The target is a bacterial DUF2185 domain-containing protein.

Target sequence: MRNKKFPFSDAPNTACFTCCHVLEENKPILYVSYDEDGYWQFLCGGNHKEEDARVVSLVSILNIDETMGDLAELDYGECAEAESITSDWIVSRMNK

Starting nanobody sequence: QVQLVESGGGMVQPGGSLRLSCAASGFLFSSFLMHWVRRAPGKGPEWVSTIDGRGGSTYYADSVKGRFTISRDNAKNTLYLQMNSLKPEDTALYYCAKFGLNDRGQDEGNNYWGQGTQVTVSS

Modelled complex:
Amino acid sequence: MRNKKFPFSDAPNTACFTCCHVLEENKPILYVSYDEDGYWQFLCGGNHKEEDARVVSLVSILNIDETMGDLAELDYGECAEAESITSDWIVSRMNK
Amino acid sequence: QVQLVESGGGMVQPGGSLRLSCAASGFLFSSFLMHWVRRAPGKGPEWVSTIDGRGGSTYYADSVKGRFTISRDNAKNTLYLQMNSLKPEDTALYYCAKFGLNDRGQDEGNNYWGQGTQVTVSS
Repeated sequence: MRNKKFPFSDAPNTACFTCCHVLEENKPILYVSYDEDGYWQFLCGGNHKEEDARVVSLVSILNIDETMGDLAELDYGECAEAESITSDWIVSRMNK
Repeated sequence: QVQLVESGGGMVQPGGSLRLSCAASGFLFSSFLMHWVRRAPGKGPEWVSTIDGRGGSTYYADSVKGRFTISRDNAKNTLYLQMNSLKPEDTALYYCAKFGLNDRGQDEGNNYWGQGTQVTVSS
């Protein structure tokens, strides 16, 4: 609710992934991962093809949805899913 | 087998120029977005630039707009980054990358990047 300092340990201009559905179609972010290679992904809740990929800065994700800062403490290899924008996030471990 | 091999890094003075190359093999290069990502000492990955498969659309981080140009030669399976007006903050290990996305309920992605090429800008 209140604005905070940048919530991620990564720099604001750090590369991260999103999909065209979030960026261009205004779909909500419902899947977040911090994979074992150290890359953040912020995706809609659907299936994706490689051509759906978009690269943005981490700060751009917060401009789209500031609540993403609540997930900044995910460890490598973790993901979070929500059923809707009002649902709780469910954190689990990613497959390799 | 996907392979990405970066080259062209080196030491330059501020204001200098370098051109990085990335030789790609093991996949249909022209079908994929390609990216440059950099890691400065003590920092996580920072996106630099992206180009679509046919080279029609290019994207840049604000910190490099107007100074860096991404390009590709699909006949040579090669990705390039022309870096002009280099600054000390551009010092980093530069990677070319091919990224996959996770699907909900299938959280496996196929990410590929090489060993990187070092760019050092010092006054």

All structures and binding effects described here are computed, and would need experiments to confirm them.

The first variant makes L33A in the nanobody's CDR1 and D103T in CDR3, numbering sequentially along the chain. Leu33 rests on target Ala53, while Asp103 touches target Asn47 and hydrogen-bonds to target His48. With both changes, recognition of the target is predicted to improve, and this variant becomes the parent. Ala33 only grazes target Val55 and Thr103 has no steady partner, but binder Trp47 gains contact with target Thr14, and binder Thr50 and Tyr59 with target Ala15. A smaller residue at 33 may let that face settle closer, though the two changes cannot be separated.

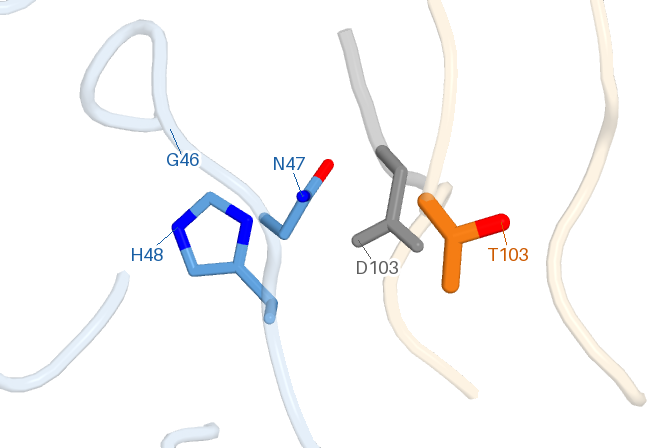
D103T near target Asn47 and His48, with the old side chain gray, the new one orange and target residues blue. In every panel, a dashed line is a polar contact in that particular model; the text goes by what most predictions agree on, which may be fewer bonds.

Next come Y59I and K98R. Tyr59, in CDR2, lies against target Ala15, Val55 and Val56 and hydrogen-bonds to the Val55 backbone; Lys98, in CDR3, forms a salt bridge with target Glu50. The predicted outcome for engagement is a loss. The variant cannot be placed reliably, but isoleucine lacks tyrosine's reach and hydroxyl, and arginine, though still positive, may fit differently.

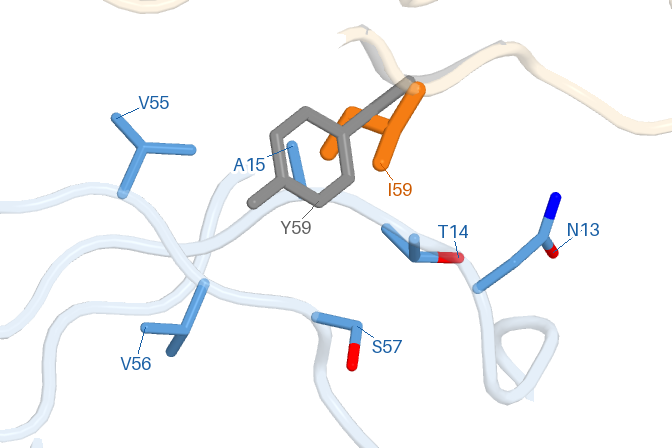
Y59I on the parent's pose, near target Ala15, Val55 and Val56.

Y59E replaces the same tyrosine, together with N102F in CDR3, where Asn102 hydrogen-bonds to target Tyr31, Ser33, Asp35 and Gln41. The pair greatly weakens predicted binding. No trustworthy pose emerges. Phenylalanine cannot reproduce the amide's hydrogen bonds, and glutamate would put a charge against a nonpolar patch, so both could contribute.

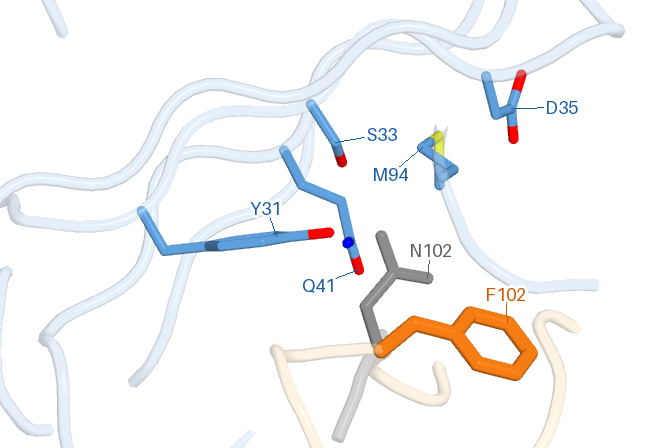
N102F among target Tyr31, Ser33, Asp35 and Gln41.

N102P and Q106N both fall in CDR3. Asn102 also bonds to target Gln41 through its backbone, whereas Gln106 merely brushes target Asn95. Should these changes be made, recognition is expected to deteriorate sharply. The binding geometry is uncertain, but proline is the natural suspect, since it removes both the side-chain amide and the backbone NH and constrains the loop.

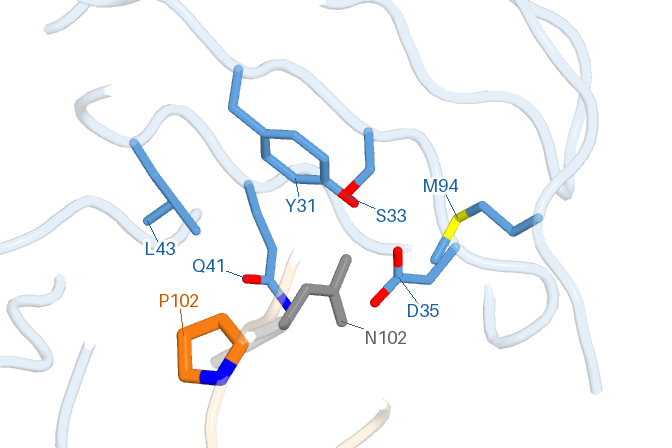
N102P on the parent's pose, near target Ser33, Asp35 and Gln41.

T50L alters a CDR2 threonine sitting against target Ala15 and Val55, and G105V a CDR3 glycine just within reach of target Glu81. The computed result is a loss of engagement. With no dependable model of the complex, one can only suggest that leucine crowds the contact or that valine restricts a turn needing glycine's flexibility.

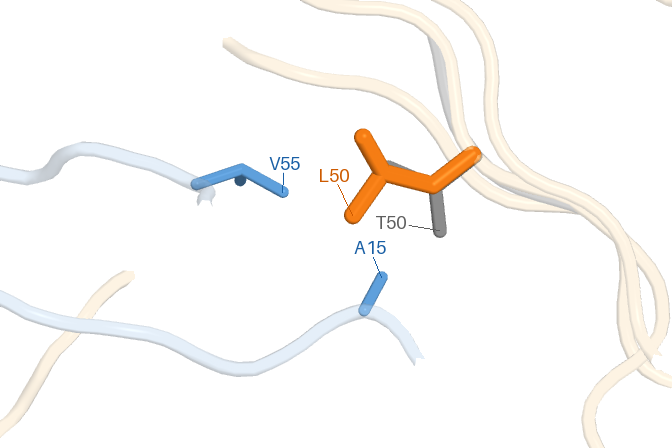
T50L on the parent's pose, beside target Ala15 and Val55.

A33V and D107I replace residues in only glancing contact, Ala33 with target Val55 and Asp107, in CDR3, with target Asn95. Together they weaken predicted binding. The variant finds no convincing pose, and the parent's faint contacts do not explain the loss.

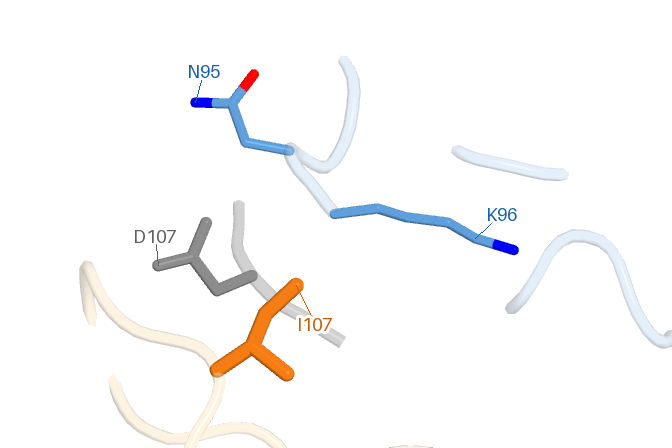
D107I near target Asn95 and Lys96.

Q106N returns with N111S, in CDR3; Gln106 skims target Asn95, and Asn111 hydrogen-bonds to target Tyr39. With these changes, recognition is expected to continue about unaltered, so the parent stays. Asn106 moves against target Asn47, and Ser111 keeps the bond to target Tyr39, suggesting that another small polar group can serve there. The tolerance of Q106N also points to N102P as the cause of the earlier large loss.

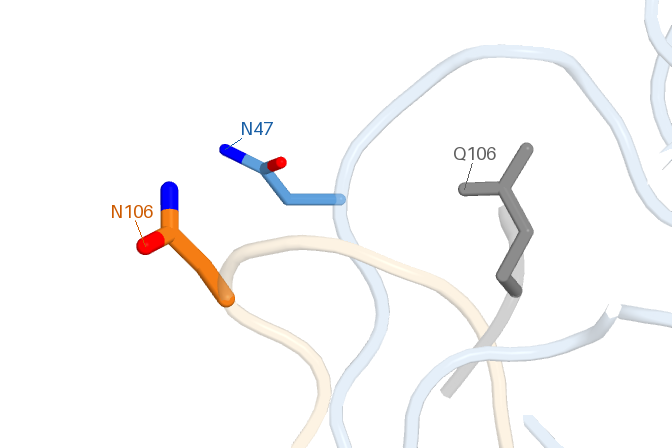
Q106N near target Asn47, with the parent laid onto the variant's pose.

Q106S changes that glutamine again, alongside G109S at a CDR3 glycine with no stable target contact. The predicted outcome for engagement is an improvement, and both serines enter the parent. Neither gains a contact itself. Instead, binder Gly100 and Asn102 form hydrogen bonds to target Tyr39, and binder Thr103 takes over from Asn102 against target Tyr31. The benefit therefore seems indirect, perhaps through the shape of the loop.

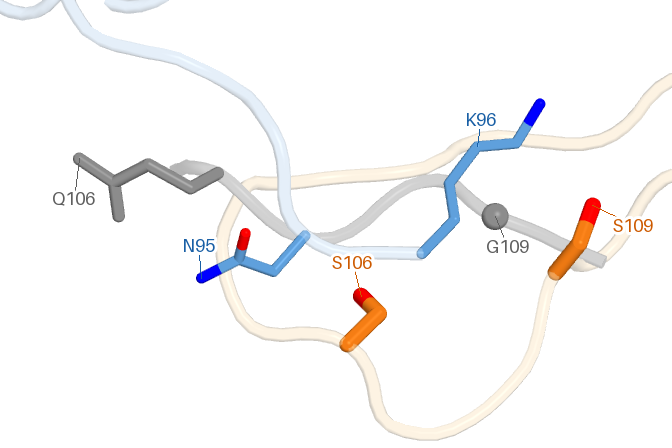
Q106S and G109S near target Asn95 and Lys96, with the parent laid onto the variant's pose.

F32H and F99I replace two phenylalanines: Phe32 in CDR1 leans on target Glu50, and Phe99 in CDR3 on target Phe17 and Tyr39. The pair greatly strengthens predicted binding and is carried forward. His32 keeps the contact with target Glu50 and adds a hydrogen bond, while Ile99 fits against target Phe17 and Ala53. The pose shifts, drawing binder Trp47 and Thr50 off target Ala15 and bringing binder Ala33 against target Glu50 and Glu51, with a backbone hydrogen bond to the former. A polar ring plausibly suits this acidic patch, and the smaller isoleucine may permit the shift, but neither change is tested alone.

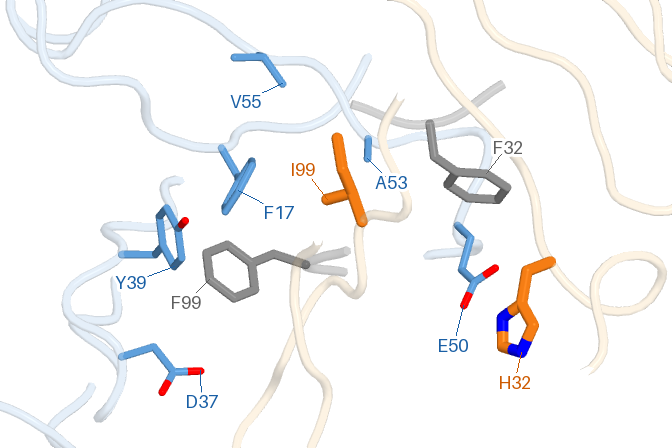
F99I and F32H with target Phe17, Tyr39, Glu50 and Ala53.

D107H and N111T are made on this new parent, where Asp107 has no lasting partner and Asn111 lies against target Phe17 and Tyr39. If both are introduced, recognition is predicted to deteriorate severely. The nanobody adopts a different pose, with His107 engaging the target from Ser92 to Asn95 and Thr111 hydrogen-bonding to target Asp35 and Asp37. These new bonds apparently do not repay the loss of the parent's arrangement.

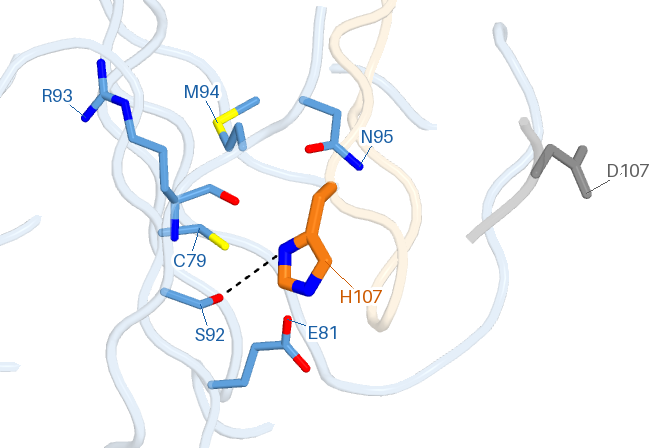
D107H along target Ser92 to Asn95, with the parent laid onto the variant's pose.

L101E and R104L act in the middle of CDR3. Leu101 nestles among target Leu43, His48 and Ala53; Arg104 lies along target Cys79 and Met94, and its backbone bonds to target Tyr31. The computed effect on engagement is a large loss. No reliable complex results. Burying a carboxylate in a largely hydrophobic site is probably costly, and leucine at 104 may lack the necessary reach.

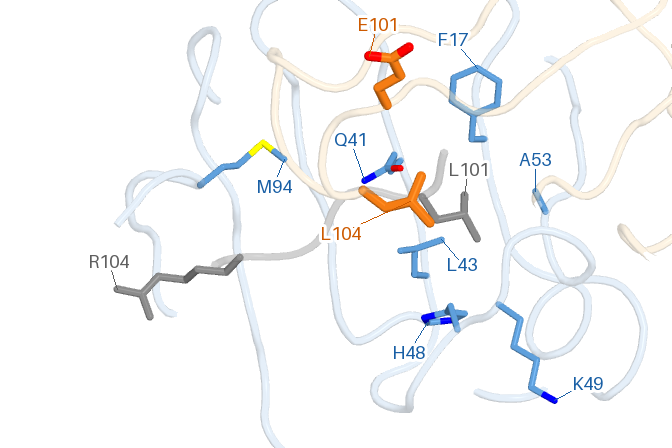
L101E and R104L on the parent's pose, with target Leu43, His48, Ala53 and Met94.

D52S removes a CDR2 carboxylate close to the like charge of target Glu51, while N111T again replaces the asparagine on target Phe17 and Tyr39. The pair leaves predicted binding essentially unchanged and is not kept. Ser52 scarcely reaches target Glu51, binder Tyr59 gains a hydrogen bond to that glutamate, and Thr111 retains the aromatic contacts. Since threonine is tolerated here, D107H looks the likelier cause of the earlier loss.

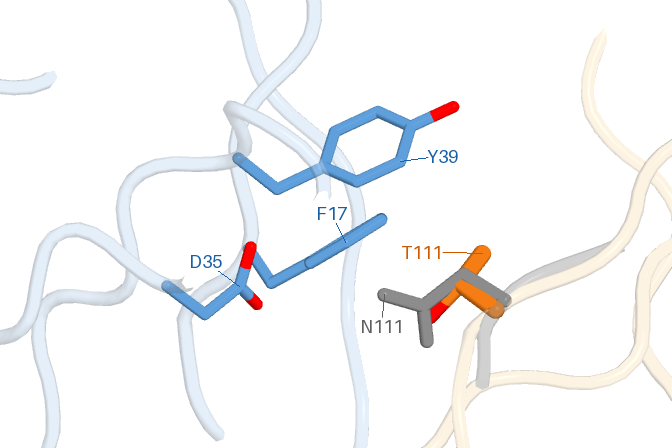
N111T with target Phe17, Asp35 and Tyr39.

D52S is then paired with G100S, at a CDR3 glycine that now has no persistent contact. Should both be made, recognition is expected to stay much the same, and the parent stands. Ser100 lightly touches target Gln41 and Glu50, and binder Ser109 gains a hydrogen bond to target Asp35. Neither variant lacking Asp52 improves, so its repulsion with target Glu51 probably costs little.

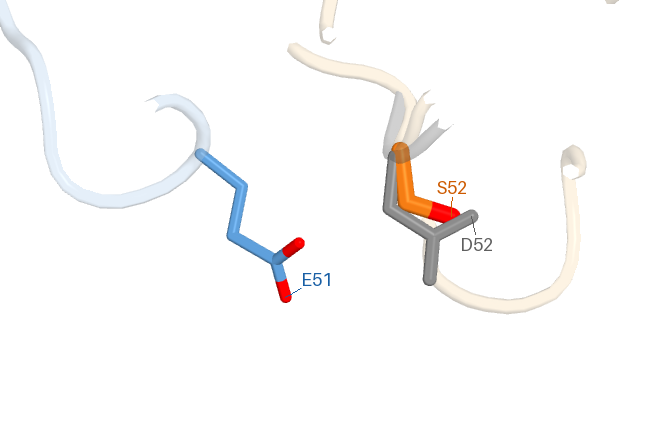
D52S beside target Glu51.

I99Y and G100I enlarge both Ile99, seated on target Phe17 and Ala53, and the uncommitted glycine beside it. The modelled outcome is a heavy loss of engagement. The variant has no well-defined placement. Tyrosine may be too large for the shifted interface, and a branched residue at 100 could distort the loop.

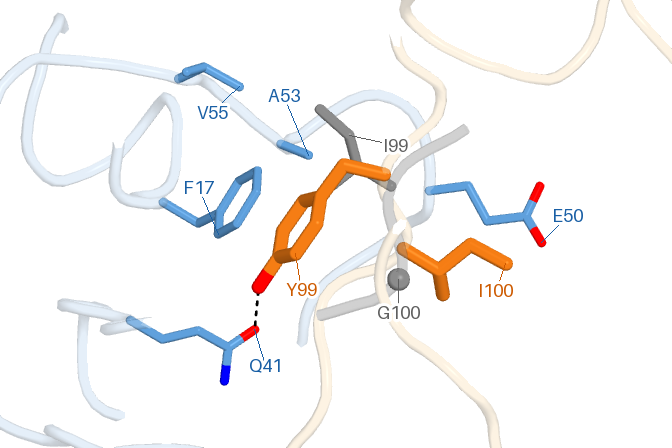
I99Y and G100I with target Phe17, Gln41, Glu50 and Ala53.

G100Y changes the same glycine, and L101T shortens the leucine held by target Leu43, His48 and Ala53. These changes weaken predicted binding. Tyr100 reaches target Glu50, but Thr101 loses target His48, and binder Thr103 and Arg104 lose their packing against target Tyr31 and Cys79, respectively. Threonine probably underfills the leucine's site, although the tyrosine may also displace the loop.

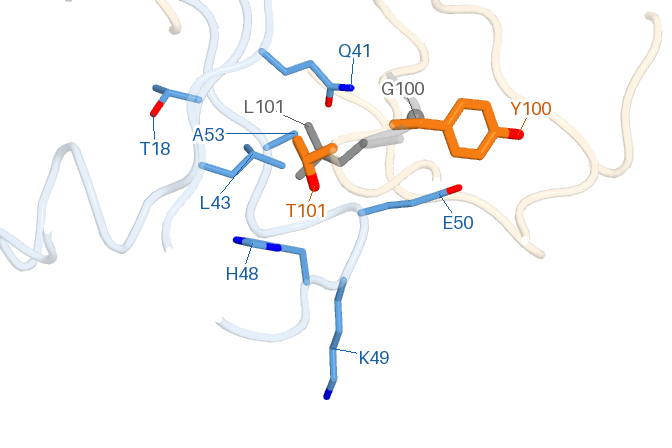
L101T and G100Y with target Leu43, His48, Glu50 and Ala53.

H32Y and A33Q alter the CDR1 pair that hydrogen-bonds to target Glu50, with Ala33 also touching target Glu51. With these in place, recognition is predicted to deteriorate greatly. The new contacts cannot be read with confidence, but both side chains are larger and may prevent the close approach that the backbone bond requires.

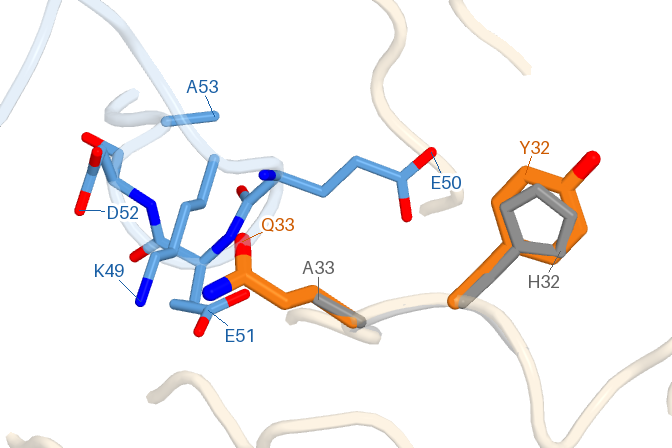
A33Q and H32Y on the parent's pose, near target Glu50 and Glu51.

N102G and R104K return to CDR3, where Asn102 now holds target Gln41 only through its backbone, and Arg104 meets target Tyr31, Cys79 and Met94. The predicted outcome for engagement is a large loss. Gly102 keeps the backbone bond, but Lys104 leaves the arginine's partners for target Glu81. Binder Thr103 also comes off target Tyr31, and binder Trp113 loses its hydrogen bond to target Tyr39. Glycine may loosen the loop, or lysine may be a poor substitute for arginine's broad, flat end.

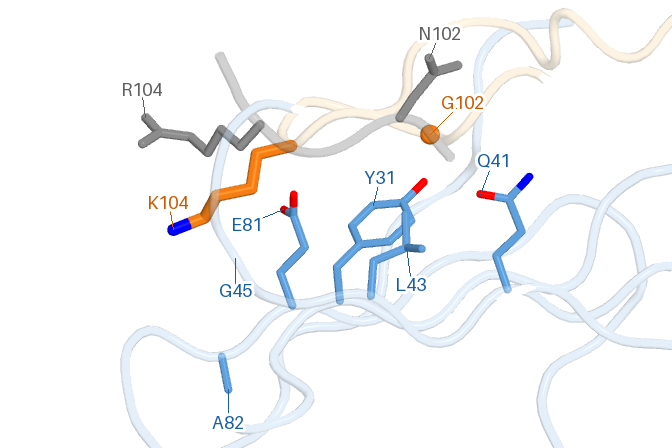
R104K and N102G with target Tyr31, Gln41 and Glu81, with the parent laid onto the variant's pose.

A33K replaces the alanine against target Glu50 and Glu51, and N102E the asparagine whose backbone bonds to target Gln41. The pair greatly weakens predicted binding. No credible pose is found. Lysine may be too bulky despite its complementary charge, and Glu102 could be repelled by target Asp35.

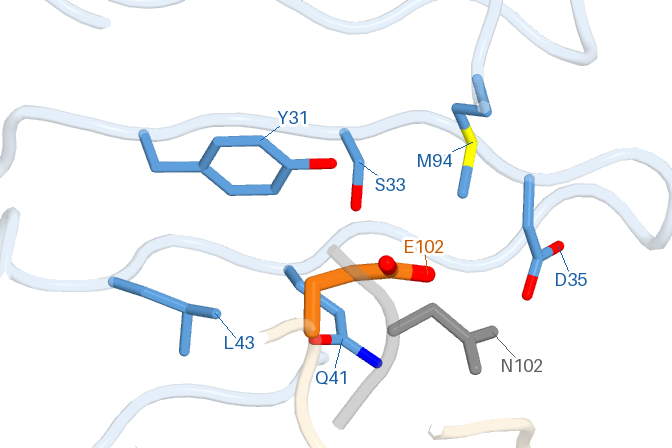
N102E among target Tyr31, Ser33, Asp35 and Gln41.

The best design is therefore the parent carrying F32H, L33A, F99I, D103T, Q106S and G109S. It is predicted to bind far better than the starting nanobody, and its interface is modelled with confidence.

Final nanobody sequence: QVQLVESGGGMVQPGGSLRLSCAASGFLFSSHAMHWVRRAPGKGPEWVSTIDGRGGSTYYADSVKGRFTISRDNAKNTLYLQMNSLKPEDTALYYCAKIGLNTRGSDESNNYWGQGTQVTVSS

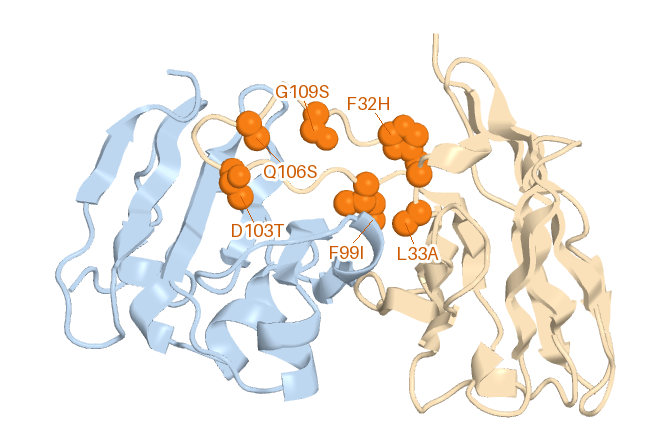
The whole final complex, with the target pale blue, the nanobody pale orange and the side chains that differ from the start as orange spheres.

The predictions favor a binder that meets the target's acidic Glu50 and Glu51 closely, with a compact hydrogen-bonding residue such as histidine at 32 and a small one such as alanine at 33. In CDR3 they favor aliphatic side chains, isoleucine at 99 against target Phe17 and Ala53 and leucine at 101 among target Leu43, His48 and Ala53, with glycine or serine between them. Binder Asn102 and Arg104 are best kept, since every variant replacing either fares far worse, while 111 accepts small polar residues beside target Tyr39. The framework completes the modelled interface, with binder Val37, Pro45, Trp47 and Trp113 gathered around target Val55, though these positions are not varied.

The predictions argue against bulk at 33 or 100, an aromatic ring at 99, a short polar or acidic residue at 101, and histidine at 107. Because the changes all come in pairs, each of these preferences remains an inference.